Binder side chains against a Cystobacterineae thioesterase family protein

An asparagine in the middle of an accessible beta strand stands out at this site, offering hydrogen bonds between two hydrophobic patches. It belongs to the target, a thioesterase family protein from Cystobacterineae. All structures and binding effects here come from computational prediction, and none from the bench.

The target sequence: MSNASLKDFPVVVSFPVHWSEMDAYGHVNNARTFTWFESARIAYMARIGLVGPSAAGADTTMADGVGPILANTHADYLKPVVFPVNLVAGARVTRVGNSSITFEHVVAGADDGVLYTRGGSIVVTLRYATHEKVPVPPAVRAAIETLEGRG

The starting minibinder, 92 residues long: SEEEEQIRALRERHEARLAALKARLASLKAQLAAEKAENNDQARIAELRQQIFATFIQIQRAMIRYQGELAKFGGGGTHVNVDFDFDFLDFS

The predicted pose of the binder on its target:
């Protein structure tokens, strides 16, 4: 696994960690990492036009009913998250397949860049009305190339 | 041990939740098949497809939650991987 840096991630979202999120072991529950990855992934997908822009849960699909569904998520837990800390989660795309988009994620300290978690996810592009896989739309593929600096 | 009992309890709760969601998914798929065969009401079909999709998302979230919670018992170098099989979304 490469030693990723936040500068390599075109989409980064910030999260405060609240005291109430700590479990009986004195750490933030590891399942929260996947929520942080999801937030970064959704922000990325909004930037490339695959989901709607609303943070309030409005339409999450393109106008023609094409949208993402999660096919895989994974994480390596490097360092437990303990309050107080401000976190950032990053998303970048490492591969675009015929009907899939592969993301890399990190969770790091906003102030010191210390990595807490690495991971990734894969989404598949679906027509929601039929649940059929569809090719990644050309506009989305082009937007990913632009965002990743591969123009 | 106390840790083994905690893991067992977590697994049992997860398996029960997953079984209930899978049963709901199977029931909704049966209702969709019956609607297509008997009435073919497009509004009802769309509603059932939305409920199937929502139930599948609940299954995904339950599986992710479970694996994340298990990771606290894994020690150093803990890795979690969750794959989803879309064949369960069959609308035929």
């Amino acid at each position: 696994m490469s030693n990723a840096s936040l500068k390599d991630f075109p989409v980064v979202v910030s999260f405060p960690v609240h005291w109430s999120e700590m479990d009986a072991y004195g750490h933030v529950n590891n399942a929260r990492t996947f929520t942080w990855f999801e937030s970064a992934r959704i922000a990325y997908m909004a930037r490339i036009g695959l989901v709607g822009p609303s943070a309030a849960g409005a339409d999450t699909t393109m106008a023609d009913g094409v949208g993402p569904i999660l096919a895989n998520t994974h994480a390596d837990y490097l360092k437990p998250v303990v309050f107080p800390v401000n976190l950032v989660a990053g998303a970048r795309v490492t591969r675009v397949g015929n009907s899939s988009i592969t993301f890399e994620h990190v969770v790091a300290g906003a102030d010191d860049g210390v990595l807490y978690t690495r991971g990734g996810s894969i989404v598949v592009t679906l027509r929601y009305a039929t649940h059929e896989k569809v090719p990644v739309p050309p506009a989305v593929r082009a937007a990913i190339e632009t965002l990743e600096g591969r123009g | 041990s106390e840790e083994e009992e905690q893991i067992r309890a977590l697994r049992e709760r997860h398996e029960a939740r997953l079984a209930a969601l899978k049963a709901r998914l199977a029931s909704l798929k049966a209702q969709l098949a019956a609607e297509k065969a008997e009435n073919n009401d497009q509004a009802r079909i769309a509603e059932l497809r939305q409920q199937i999709f929502a139930t599948f998302i609940q299954i995904q979230r339950a599986m992710i939650r479970y694996q994340g919670e298990l990771a606290k018992f894994g020690g150093g170098g803990t890795h979690v991987n969750v794959d989803f099989d879309f064949d369960f979304l069959d609308f035929s």

The binder lays its own strand along target residues A71 to Y77, passing that asparagine, N72. Its second helix covers target F34 and I69, and its tail reaches target H131. Every mutation is in the binder, and each mutant is compared with the working design, meaning the best one so far.

F84L, in the binder strand, is predicted to bind more weakly. Leucine keeps the phenylalanine's packing against target L70 and A71, along with the backbone hydrogen bond to A71. The contacts alone don't explain the loss, though a broad ring may cover this surface better.

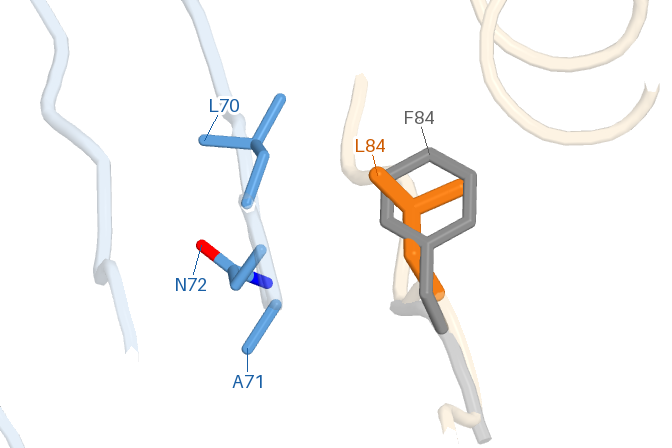
F84L beside target L70, A71 and N72, with the old side chain gray, the new one orange and target residues blue. Dashes in these pictures mark polar contacts in a single prediction; a bond that most other predictions lack is treated as absent in the text.

T78Y with D83I scores far below the working design. Both sit in the strand. Tyrosine retains the threonine's packing and backbone bond with target Y77, while isoleucine gives up the aspartate's hydrogen bond to target N72 and only grazes A71 and N72. That missing bond is a plausible cost, but the two effects aren't separated.

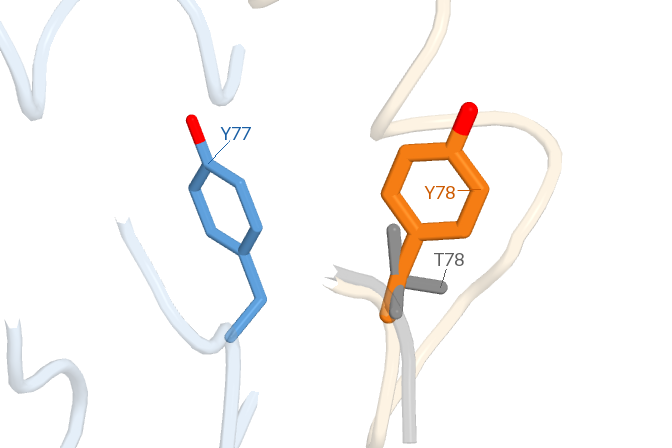
T78Y next to target Y77.

With F84I, computed binding goes down. Isoleucine keeps the packing and backbone bond at target A71 but no longer rests against L70, which binder Q60 now contacts. As with leucine, a smaller aliphatic group seems an incomplete substitute for the ring.

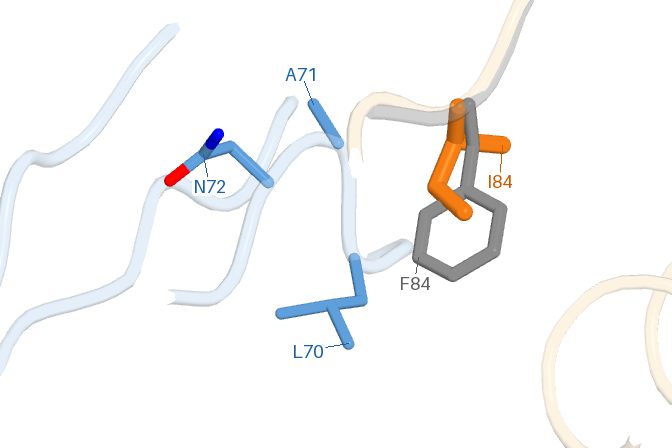
F84I with target L70, A71 and N72.

The predicted effect of F84K is strongly negative. This mutant cannot be placed reliably on the target, so there are no new contacts to interpret. Presumably a charged amine is poorly suited to the nonpolar spot that phenylalanine fills over target L70 and A71.

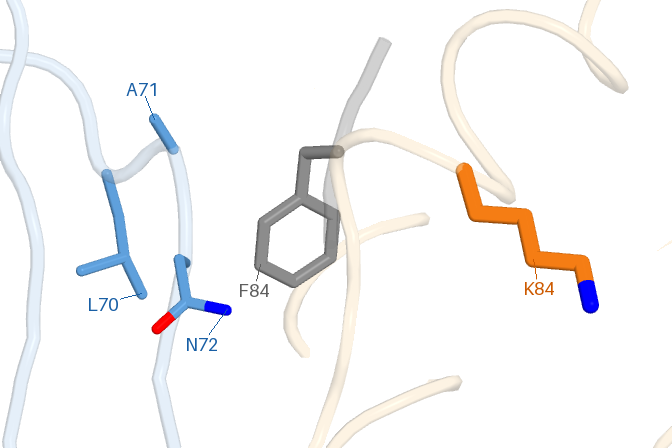
F84K, overlaid on the earlier design's pose, near target L70, A71 and N72.

N81L plus F86W is computed to be very unfavorable. In the strand, leucine still lies against target H74 but cannot make the asparagine's hydrogen bond to N72. In the loop beyond, tryptophan keeps contact with target I69, A71 and V124 but loses L70. Binder V82 and D83 also lose their bonds to target N72, and binder H79 loses its bond to the target's A75 backbone. Disruption of this polar network may be the cause, and either mutation could contribute.

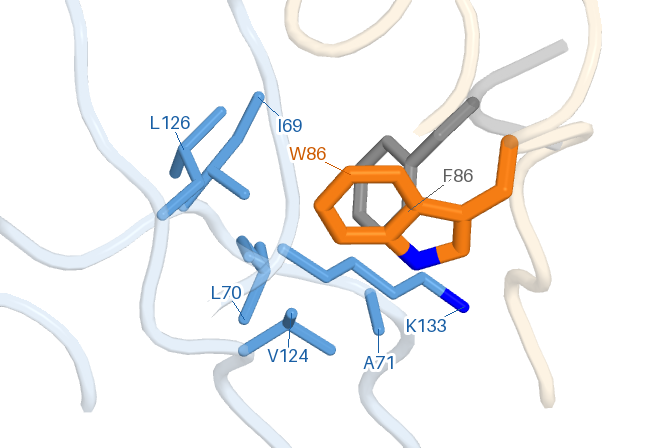
F86W among target I69, L70, A71, V124, L126 and K133.

F53L with G76P is predicted to bind more tightly, and both mutations enter the working design. On the second helix, phenylalanine touches target I69, Y128 and H131, whereas leucine retains only Y128. In the loop before the strand, glycine has no steady partner, and proline brushes target Y77, L78 and P80. Elsewhere, binder R49 gains contact with target T130, while binder I57 and V82 lose target I69 and T73 respectively. These contacts don't readily explain a gain. Proline may stiffen the approach to the strand, but neither mutation can be credited alone.

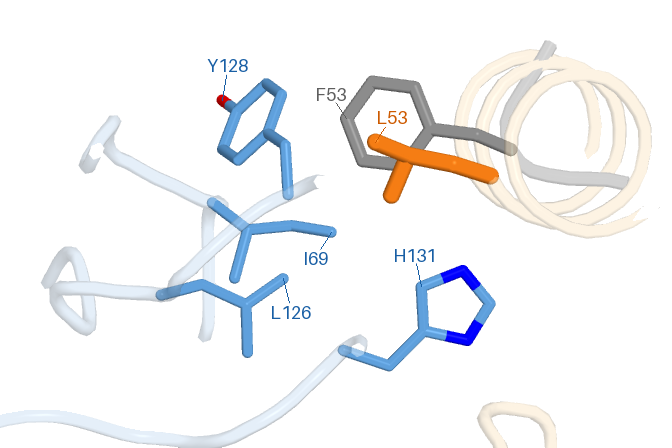
F53L with target I69, L126, Y128 and H131.

R65M leaves computed binding about where it was, and is not kept. On the second helix, methionine settles against target A31, which arginine only skims. That small nonpolar contact apparently adds little.

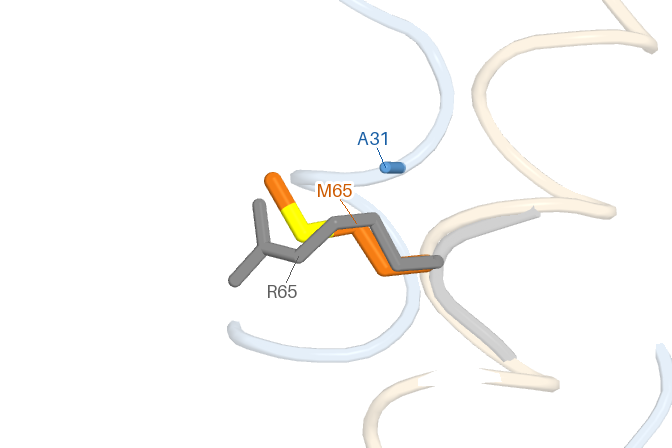
R65M beside target A31.

R61D scores level with the working design, so arginine stays. The mutation replaces a salt bridge from the second helix to target E38 with two negative charges close together. One would expect a penalty, and the contacts don't explain its absence, though water may screen the pair.

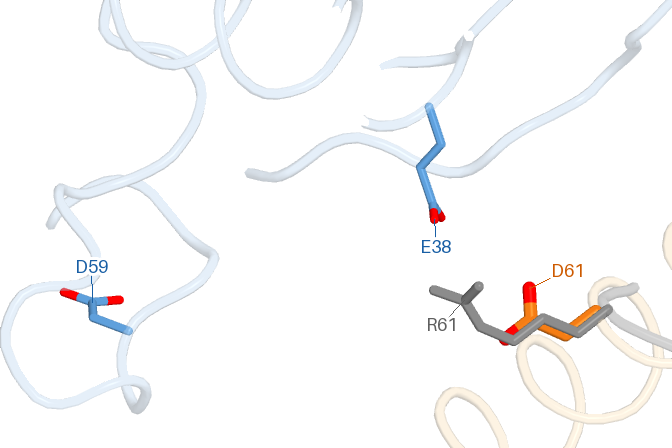
R61D near target E38 and D59.

For D83L, the predicted effect is negative. Leucine lies against target N72 where aspartate makes a hydrogen bond. The asparagine's amide seems to prefer a polar partner, which also fits the earlier mutant containing D83I.

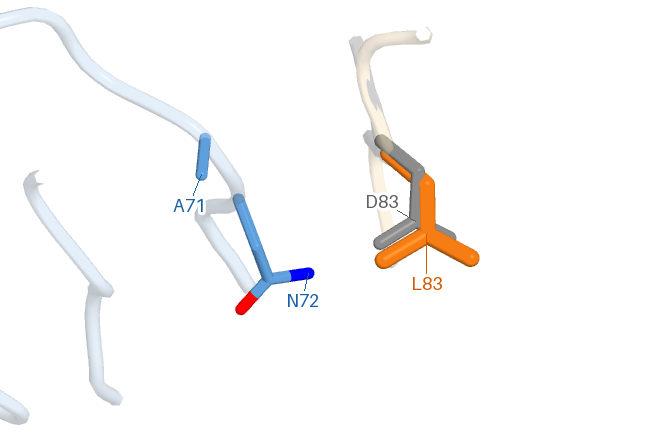
D83L with target A71 and N72.

With K72N, computed binding goes up, and the mutation is carried forward. This lysine, near the end of the second helix, forms a salt bridge with target D23 in the starting model, but in the working design it only grazes D23, Y25 and N30. Asparagine sits against target N29 and hydrogen bonds to both N29 and the N30 backbone. Binder V82 also regains contact with target T73. A short amide probably fits this target loop better than a long, flexible cation.

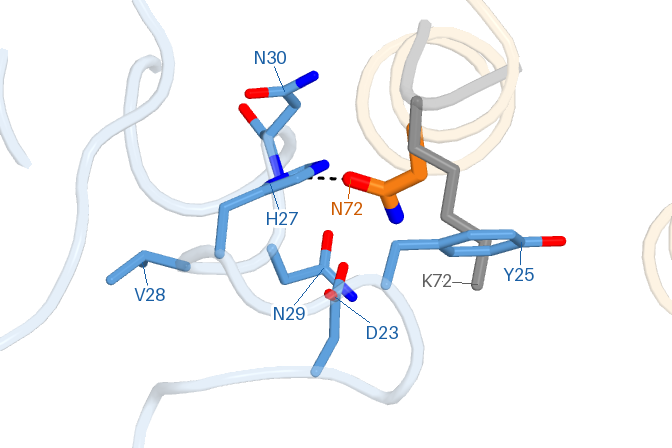
K72N beside target D23, Y25, H27, V28, N29 and N30.

Q60R together with V80T scores below the working design. On the helix, arginine leans on target L70 but loses the glutamine's hydrogen bond to that residue's backbone. In the strand, threonine preserves the valine's packing with target F34 and Y77 and its backbone bond to A75, and adds a hydrogen bond to Y77. Binder V82 loses contact with target T73. The cost could come from the missing glutamine bond, from placing a hydroxyl in an aromatic patch, or from both.

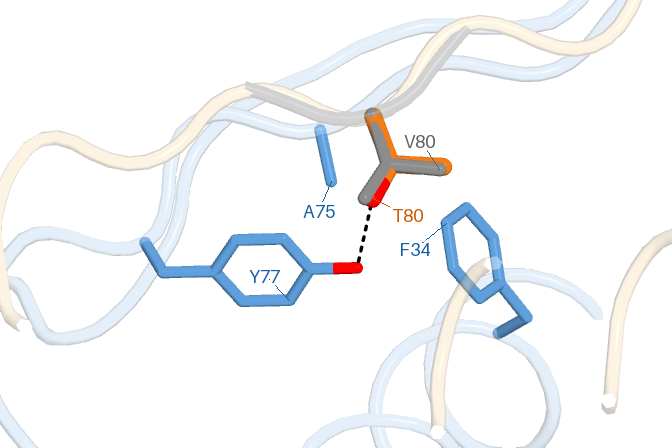
V80T with target F34, A75 and Y77.

F91W, in the tail, is computed to be neutral and is not adopted. Tryptophan rests on target H131 as phenylalanine does, and adds a hydrogen bond to its backbone. A bond so near the chain end may be too easily traded for water to matter.

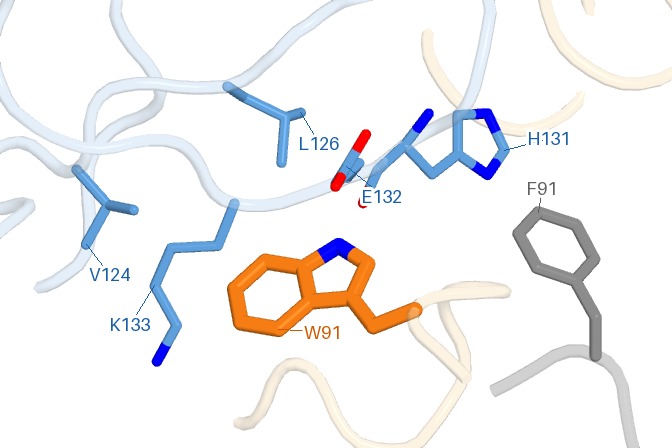
F91W, with the old binder overlaid on the new pose, near target V124, L126, H131, E132 and K133.

Combining E69Q and F91T makes no appreciable difference to predicted binding, and the working design stands. At helix position 69, glutamate and glutamine both just brush target N29 and A31. Threonine gives up the ring's contact with target H131 and only skims T130, which suggests that this tail contact is dispensable.

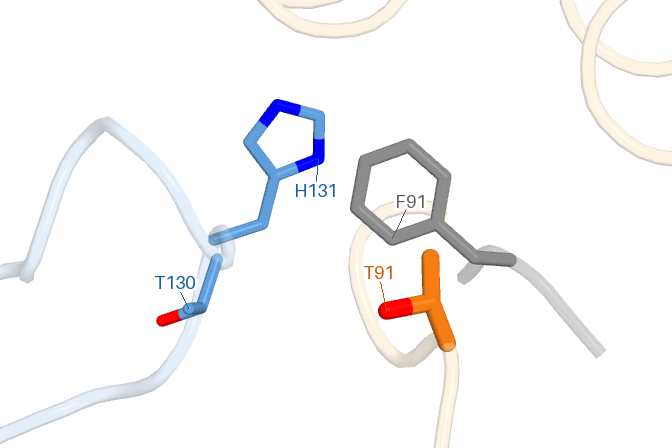
F91T near target T130 and H131.

A62L with F91N also scores about the same, and neither is kept. Helix position 62 has no steady target contact as alanine or leucine. Asparagine at 91 loses target H131 and finds no lasting replacement, again implying that the end of the tail contributes little.

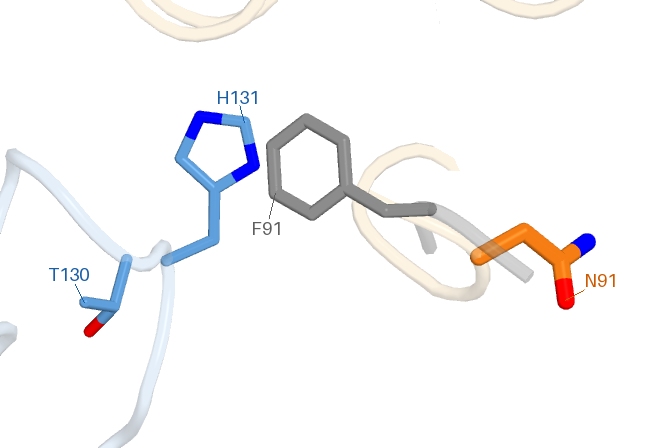
F91N near target T130 and H131.

D83T leaves computed binding essentially unchanged, so aspartate remains. Threonine maintains the hydrogen bond to target N72, although binder V82 loses its packing with target T73. Set beside the leucine result, this suggests that position 83 needs a hydrogen-bonding group and can do without the charge.

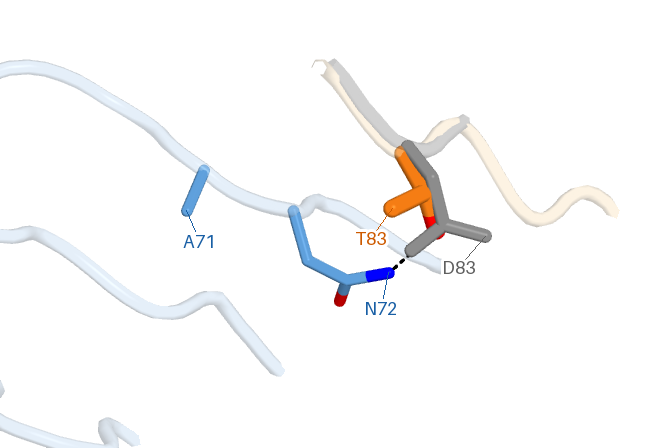
D83T with target A71 and N72.

The best design overall carries F53L, G76P and K72N. It scores far above the start, and its interface is predicted with confidence.

Its sequence: SEEEEQIRALRERHEARLAALKARLASLKAQLAAEKAENNDQARIAELRQQILATFIQIQRAMIRYQGELANFGGPGTHVNVDFDFDFLDFS

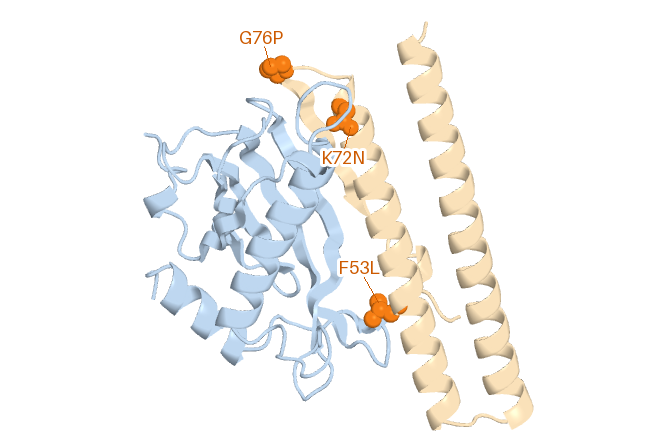
The whole final complex, with the target pale blue, the binder pale orange and the side chains changed by F53L, G76P and K72N as orange spheres.

Against this target, the predictions favor a binder strand paired with target A71 to Y77, with side chains matched to the surface beneath. Binder position 84 does best as phenylalanine over target L70 and A71; avoid smaller aliphatic groups and especially lysine. Position 83 favors a small polar partner for target N72, either aspartate or threonine. Keeping binder Q60, T78, V80, N81 and F86 is prudent, although the evidence for each comes only from double mutants.

Around the strand, the predictions favor asparagine at binder position 72 to hydrogen bond with target N29 and N30, and leucine at 53 together with proline at 76. Binder positions 61, 62, 65, 69 and 91 tolerate the substitutions tried without a computed gain. Above all, preserve the aromatic packing at binder position 84, and avoid trading the hydrogen bonds around target N72 for hydrophobic bulk.